The starting design was a 72-residue helical minibinder that laid its second and third helices against a ribosomal protein S18 acetylase RimI-like enzyme from Aquimarina (the target sequence may be just one domain of it). All structures and binding outcomes here were computed, and none came from an experiment.

Target sequence: MRKEIIVEANVNDAEEITSLTKISKAFWGYDDEQIKKWEKDLTITKEYIIKNEVYKMTSDDIIKGYYSYIEKEGSVVELDNIFLHPSSIGKGYGSVLMNDFLKKIQESNFEKVRLYAEPKAEKFYIKFGFKTVGKIESSIPNRFLPVMELAIK

Starting binder: SDEVIEEIEKMIKIIYEMVKKSKNENYRERFEVASEFFEDIKEAEENGEDPEDEIELLIEAIFALLKRLQRQ

The predicted pose of the binder on its target:
Amino acid sequence: MRKEIIVEANVNDAEEITSLTKISKAFWGYDDEQIKKWEKDLTITKEYIIKNEVYKMTSDDIIKGYYSYIEKEGSVVELDNIFLHPSSIGKGYGSVLMNDFLKKIQESNFEKVRLYAEPKAEKFYIKFGFKTVGKIESSIPNRFLPVMELAIK
Amino acid sequence: SDEVIEEIEKMIKIIYEMVKKSKNENYRERFEVASEFFEDIKEAEENGEDPEDEIELLIEAIFALLKRLQRQ
Repeated sequence: MRKEIIVEANVNDAEEITSLTKISKAFWGYDDEQIKKWEKDLTITKEYIIKNEVYKMTSDDIIKGYYSYIEKEGSVVELDNIFLHPSSIGKGYGSVLMNDFLKKIQESNFEKVRLYAEPKAEKFYIKFGFKTVGKIESSIPNRFLPVMELAIK
Repeated sequence: SDEVIEEIEKMIKIIYEMVKKSKNENYRERFEVASEFFEDIKEAEENGEDPEDEIELLIEAIFALLKRLQRQ
């Protein structure tokens, strides 16, 4: 019987997590040229995993999704990444990852979560109580990312 | 400087023993990467390069590892 579990990522997961990130971005409709331009931003290094908090969802030792967050000043945490392999979309696993993240943050002393949403995913975050508080221009000219926040406690 | 390198080496030795006692494979792997950062620092100094960025990366890795060791 296959079960999905969420555990902290290993530093040696860096390549698999990077590959999953790129595959997910391609599924969202970004072409190979744009993904290549984002190479540095989409690469999850061993240094990133060591410095920050990265959690993977696995099934049969295969990473099906992950999230990562970065501690910021002022009791703020940034949800930096949350990605599913395309084969795992539509099965409720995005909510599983988000709920796992929020449980960890609610058990902490952080007061606020901030993220910069993929525009097509804004409704997903609203479902969890995030509010859009602004916009920021992305690396693509005239494309804006919602800035979303969730107050904790 | 040589004094900063010596202090870092002392910290690394202490953390190594803590990681061994933990018997946690993820912590051991994180320690190995931190050790590679330290080798990079020594290599930069041998090549006459400024290791300041590498030192900062190592210190961050050590503190992140210590944070995890304290979660137990």

On binder helix 2, Asn26 rested against the target's Asn10, and Val33 against its Ile50. Arg30 formed a salt bridge with target Glu8 and hydrogen bonds to the backbone of Ala9 and Ile49. On binder helix 3, Leu57 lay against target Glu47, and Glu60 paired with target Lys51. Further along, the binder's Lys67, Arg68 and Arg71 faced the acidic strand residues Glu8, Glu53 and Glu71, with Arg68 also bonding to the target backbone at Asn52. Each variant was compared with the baseline, meaning the best design up to that point.

The first mutation, Ala64→Thr on helix 3, was predicted to weaken binding. The alanine had only grazed target Ile50, and with threonine there the complex could not be modelled reliably. Threonine is branched at its beta carbon and suits a helix less well than alanine, so crowding or helix strain may have been responsible.

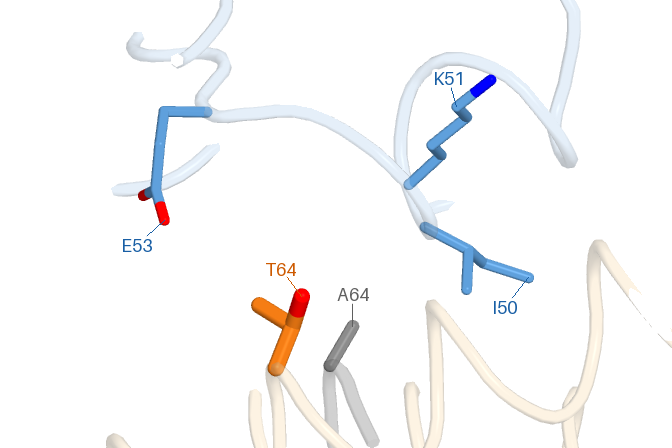
Ala64→Thr near target Ile50, Lys51 and Glu53, with the old side chain in gray, the new one in orange and target residues in blue. In every panel, a dashed line is a polar contact in that particular model; only those that persist from model to model count as bonds in the text.

With Glu29→Val and Arg30→Leu together on helix 2, computed binding went down, and the binder's placement became uncertain. Glu29 had just brushed target residues Asn10 to Asn12, whereas Arg30 had engaged Glu8 and the backbone of Ala9 and Ile49. Leucine's side chain cannot make those polar bonds, a plausible cost, though the valine may have contributed too.

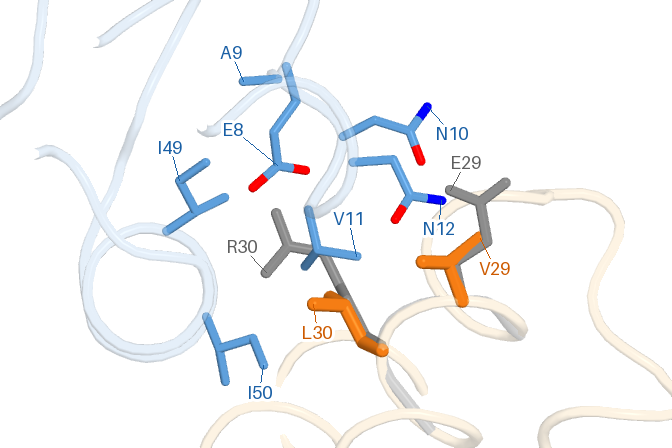
Glu29→Val and Arg30→Leu laid onto the earlier pose, beside target Glu8 to Asn12, Ile49 and Ile50.

Ala61→Met on helix 3 was expected to enhance affinity, and it became the baseline. Where alanine had hardly reached target Ile50, methionine lay against both Ile50 and Glu47. Its long, flexible, nonpolar side chain probably filled spare room beside the target helix. Elsewhere, binder Val33 picked up target Lys46, Ala64 met Lys51, and Arg68 bonded to the Ile50 backbone, while Lys67 lost its salt bridge to Glu53.

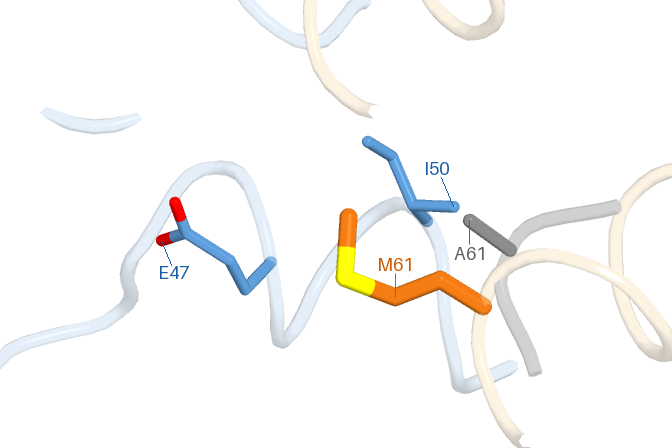
Ala61→Met beside target Glu47 and Ile50.

Pairing Leu57→Tyr with Met61→Asn was predicted to weaken binding sharply. Both original residues had leaned on target Glu47, with Met61 also covering Ile50, and the variant gave no dependable docked structure. A short polar amide seems a poor cover for isoleucine, but the bulkier tyrosine could also have interfered.

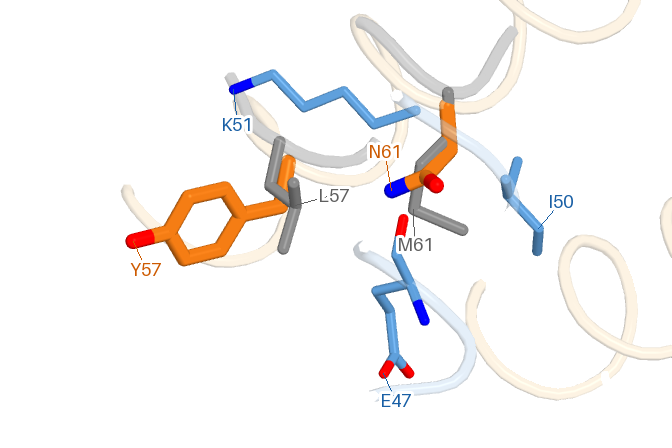
Leu57→Tyr and Met61→Asn near target Glu47, Ile50 and Lys51.

Glu60→Asp left computed binding essentially unchanged, so the glutamate stayed. Despite being one carbon shorter, aspartate kept both the close contact and the salt bridge with target Lys51, whose flexible side chain could presumably accommodate either.

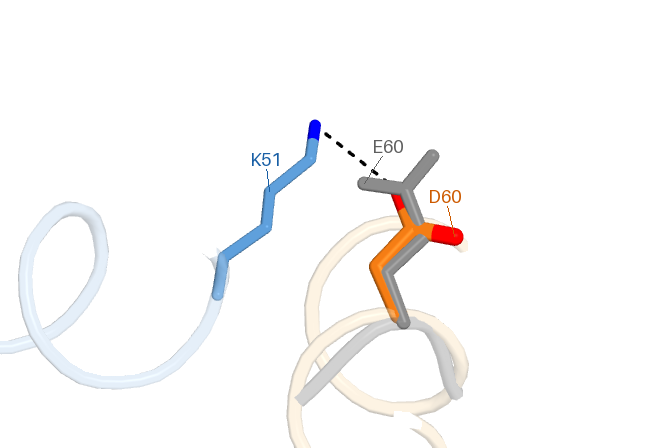
Glu60→Asp next to target Lys51.

Val33→Ile combined with Met61→Leu was expected to reduce affinity. Val33 had nestled against target Val11, Lys46 and Ile50, and Met61 against Glu47 and Ile50, but the variant's position on the target was unresolved. Both replacements were still hydrophobic, suggesting that shape mattered around Ile50, although neither was tested alone.

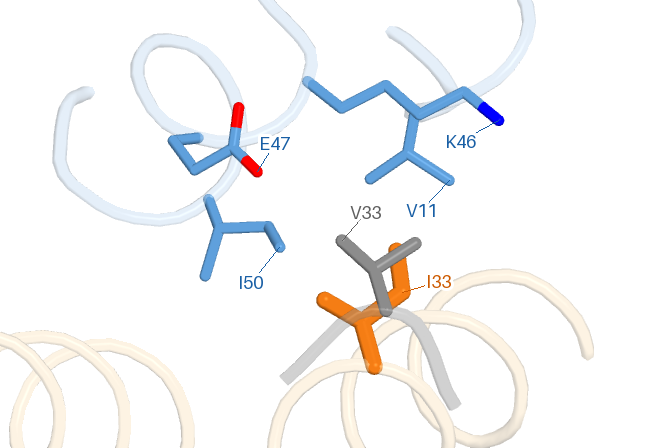
Val33→Ile among target Val11, Lys46, Glu47 and Ile50.

For Lys67→Arg, predicted binding was about the same, and the baseline stood. Lysine's salt bridge with target Glu71 gave way to glancing contacts with Lys51 and Glu71. That ion pair apparently contributed little that a nearby positive charge could not supply.

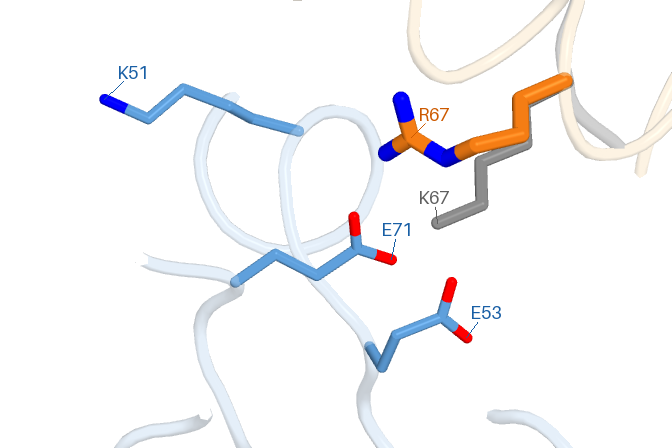
Lys67→Arg near target Lys51, Glu53 and Glu71.

Computed binding went down with Glu29→Leu plus Arg71→Phe. Leucine only skimmed target Val11 and Asn12, while phenylalanine gave up the salt bridge to target Glu53 and found no lasting partner. Binder Arg68 also lost its close fit against Glu8 and its bond to the Ile50 backbone. The pair appeared to remove polar interactions without gaining useful hydrophobic contact.

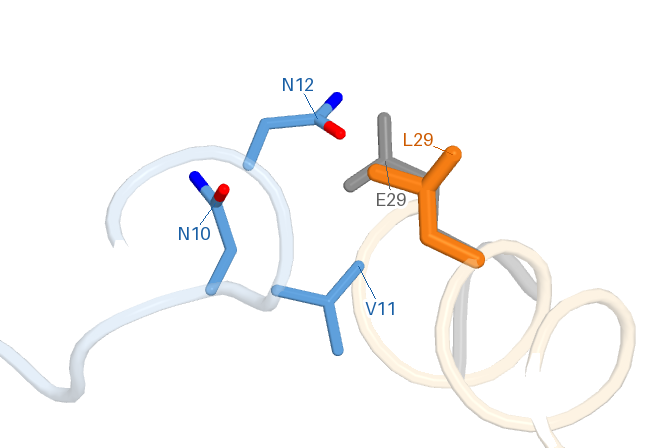
Glu29→Leu beside target Asn10, Val11 and Asn12.

The variant carrying Leu57→Trp and Arg68→Gln was expected to reduce affinity greatly, and no trustworthy complex emerged. Leu57 had sat against target Glu47, while Arg68 had paired with Glu8 and Glu53 and bonded to the backbone of Ile50 and Asn52. Removing a positive charge from that acidic patch, adding a large ring near Glu47, or both could explain the result.

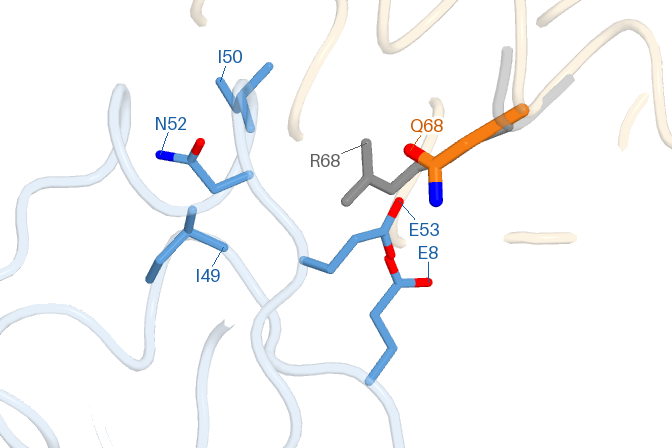
Arg68→Gln laid onto the earlier pose, near target Glu8, Ile50, Asn52 and Glu53.

Arg68→Glu on its own sent computed binding steeply down. Again the binder could not be placed with any certainty. The mutation put a carboxylate where arginine had faced target Glu8, Glu53 and backbone carbonyl oxygens, so electrostatic repulsion was the likely cause.

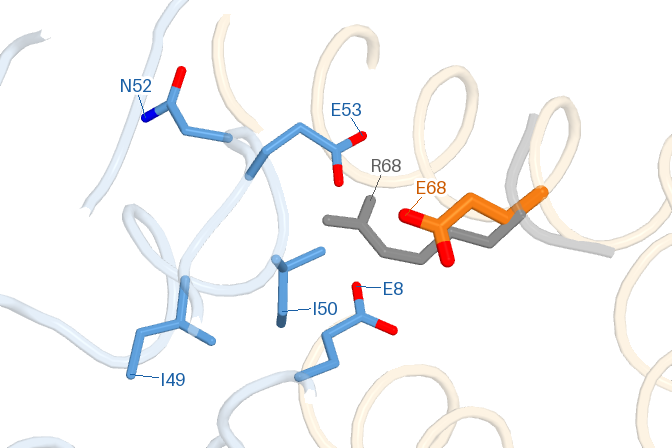
Arg68→Glu laid onto the earlier pose, near target Glu8, Ile50, Asn52 and Glu53.

Arg68→Lys was predicted to strengthen binding and was carried forward. Lysine kept the salt bridges to target Glu8 and Glu53 but not arginine's backbone bonds. Binder Tyr27 gained a hydrogen bond to Glu8, while Arg30 lost its bond to the Ile49 backbone and Arg71 its bridge to Glu53. These contacts did not clearly explain the gain. Taken together, the variants at 68 suggested a need for positive charge, with the slimmer lysine perhaps fitting more easily.

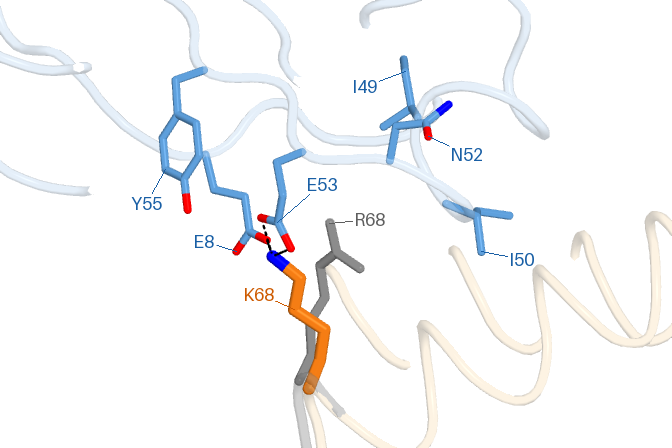
Arg68→Lys among target Glu8, Ile50, Asn52, Glu53 and Tyr55.

Glu60→Gln made no real difference to expected affinity and was not kept. Glutamine stayed against target Lys51 and replaced the salt bridge with a hydrogen bond. A neutral hydrogen-bond acceptor therefore seemed to serve as well as an acid here.

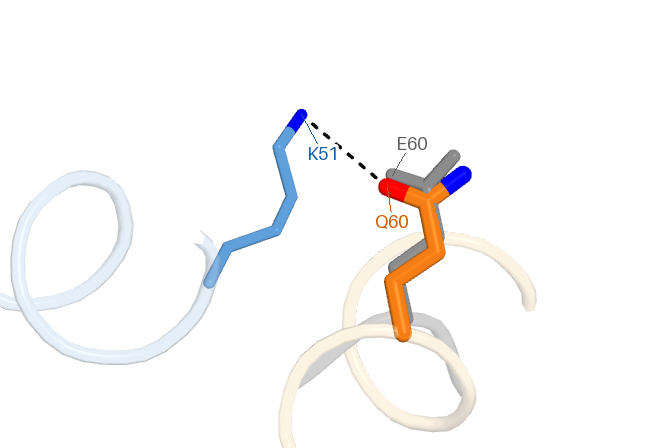
Glu60→Gln next to target Lys51.

When Lys67→Arg was tried on the Lys68 baseline, computed binding held level. This time the arginine made no persistent contact with the target, further evidence that the lysine's bridge to Glu71 was dispensable. Lysine was retained.

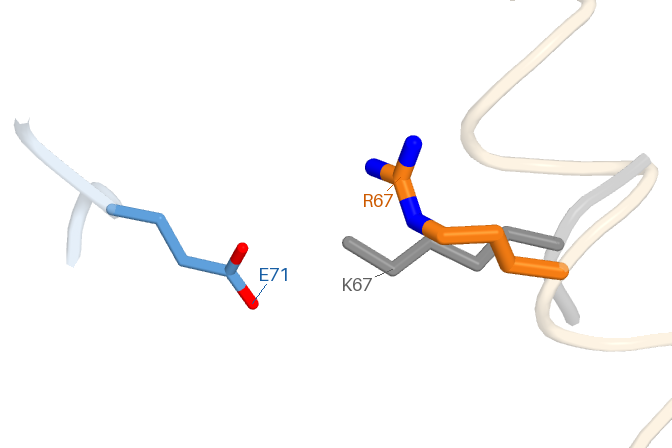
Lys67→Arg near target Glu71.

Ala34→Leu together with Glu60→Gln was predicted to leave binding much as it was, and neither was adopted. Position 34 on helix 2 did not steadily engage the target as either residue, and Gln60 again hydrogen-bonded to target Lys51. The added hydrophobic bulk apparently had nothing on the target to cover.

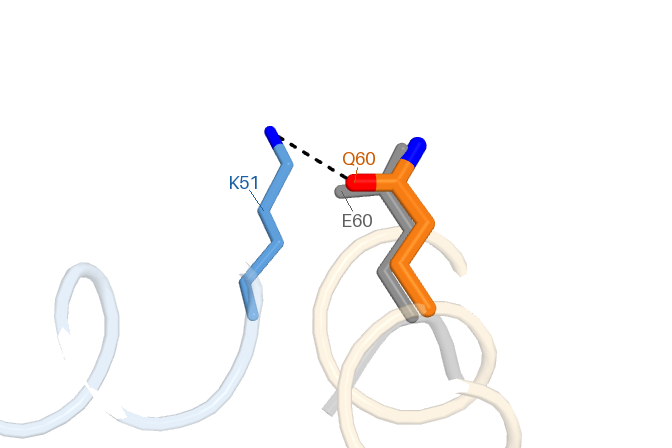
Glu60→Gln beside target Lys51.

With Phe37→His and Leu57→Glu, computed binding went up, making this the new baseline. Both old side chains had offered only nonpolar contact to target Glu47. Histidine kept that contact and added a hydrogen bond, while glutamate stayed against Glu47 and also formed a salt bridge with Lys51. Binder Met61 reached Lys51 too, though Val33 lost touch with Lys46. Polar partners likely suited this charged face of the target helix, but the gain could not be assigned to either mutation.

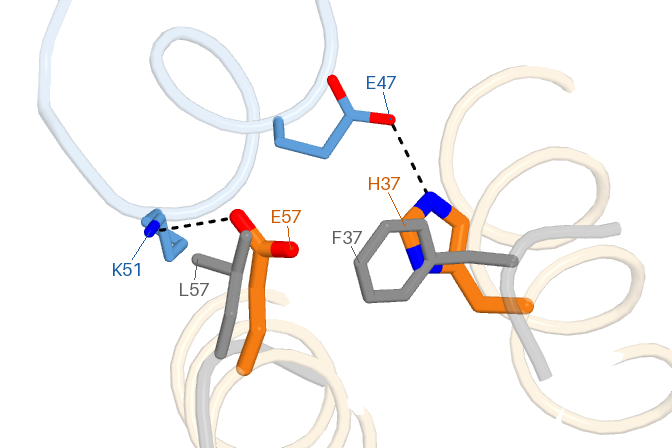
Phe37→His and Leu57→Glu beside target Glu47 and Lys51.

Glu29→Tyr was expected to reduce affinity. In this baseline, the glutamate hydrogen-bonded to target Asn10, and tyrosine merely lay against that residue. As a lone mutation, it suggested that this loop asparagine was better served by a polar bond than by an aromatic ring.

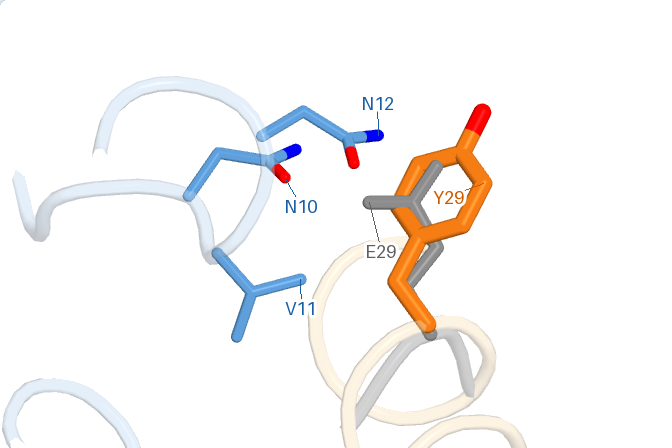
Glu29→Tyr near target Asn10, Val11 and Asn12.

Met11→Gln, in the binder's first helix, plus Lys67→Arg was predicted to weaken binding. Neither residue at position 11 made a stable target contact, and Arg67 only grazed Glu71 where lysine had formed a bridge. Since the arginine had been harmless on earlier baselines, glutamine may have disturbed the binder's own fold, but the contacts did not establish that.

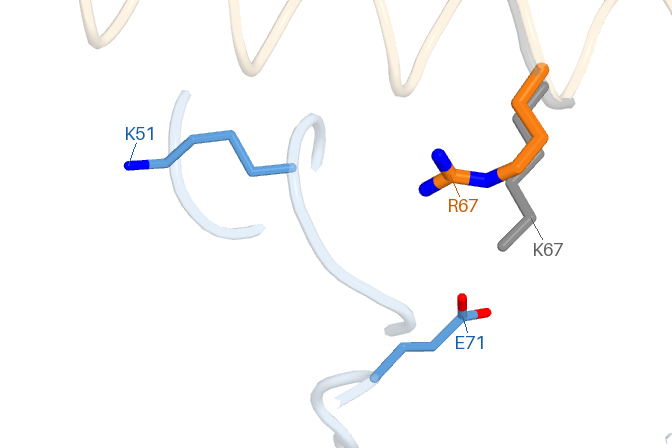
Lys67→Arg near target Lys51 and Glu71.

Computed binding fell a long way with Arg30→Trp and Glu60→Asp. Tryptophan lay across target Glu8, Val11 and Ile50, without arginine's salt bridge to Glu8 or its bond to the Ala9 backbone, and Asp60 scarcely reached Lys51. Binder Asn26 lost its bond to Ala9, and Tyr27 and Lys68 theirs to Glu8. New hydrogen bonds from Glu29 to Asn12 and from Lys68 to the Ile49 and Ile50 backbone did not compensate. The bulky ring was the likelier cause, since Asp60 had been tolerated alone, albeit on an earlier baseline.

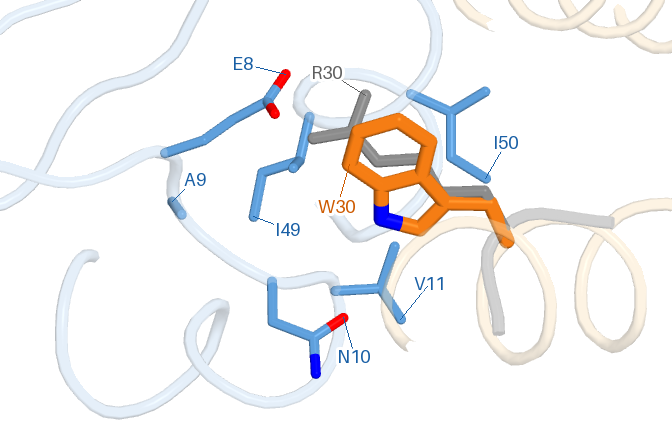
Arg30→Trp among target Glu8 to Val11, Ile49 and Ile50.

Glu29→Asp with Arg30→Lys was expected to enhance affinity, and both were kept. Aspartate preserved the hydrogen bond to target Asn10 and fitted closely against it. Lysine gave up the Glu8 salt bridge but kept the Ala9 backbone bond and the Ile50 contact, while also reaching Val11. Binder Lys68 traded its bridges to Glu8 and Glu53 for backbone bonds at Ile50 and Asn52. The more compact side chains may have allowed a snugger fit, though their separate effects were unknown.

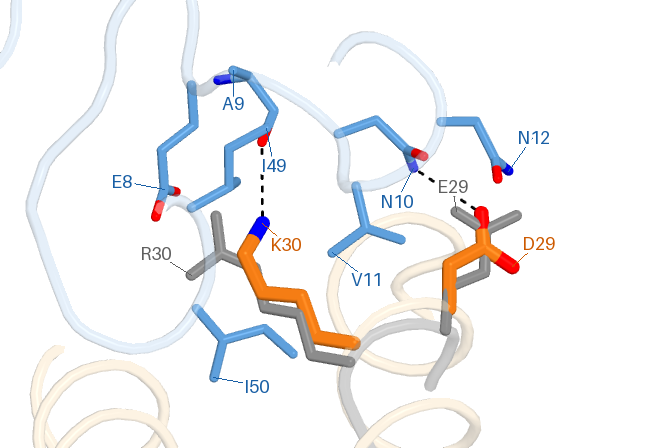
Glu29→Asp and Arg30→Lys beside target Glu8 to Asn12, Ile49 and Ile50.

That variant was the best overall, with a confidently modelled interface and much stronger predicted binding than the starting design. It carried Glu29→Asp, Arg30→Lys, Phe37→His, Leu57→Glu, Ala61→Met and Arg68→Lys.

Final binder: SDEVIEEIEKMIKIIYEMVKKSKNENYRDKFEVASEHFEDIKEAEENGEDPEDEIEELIEMIFALLKKLQRQ

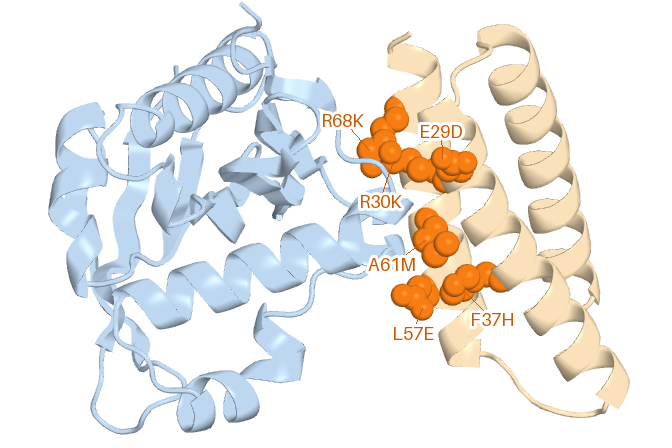
The whole final complex, with the target in pale blue, the binder in pale orange and the side chains that differ from the start as orange spheres.

For this target, the predictions favored a small hydrophobic center surrounded by polar partners. At the center, binder Met61 and Val33 covered target Ile50, with a small alanine alongside at 64. On the charged face of the same target helix, the favored arrangement was His37 bonding to Glu47 and Glu57 pairing with Lys51, while position 60 accepted glutamate, aspartate or glutamine. Along the target's Glu8 to Val11 stretch, Asn26, Tyr27, Asp29 and Lys30 supplied hydrogen bonds, with position 30 apparently needing a slender side chain able to donate one to the backbone. Position 68 called for a positive charge, preferably lysine, near the target's acidic strands and the carbonyls of Ile49, Ile50 and Asn52. Arg71 paired with Glu53 nearby, and either lysine or arginine served at 67.

The clearest things to avoid, from single mutations, were an acid at 68, threonine at 64 and tyrosine at 29. Paired mutations also cautioned, less directly, against hydrophobic replacements at 29, 30 and 71, large aromatics at 57, a neutral residue at 68, and reshaping the side chains at 33 and 61 that covered target Ile50.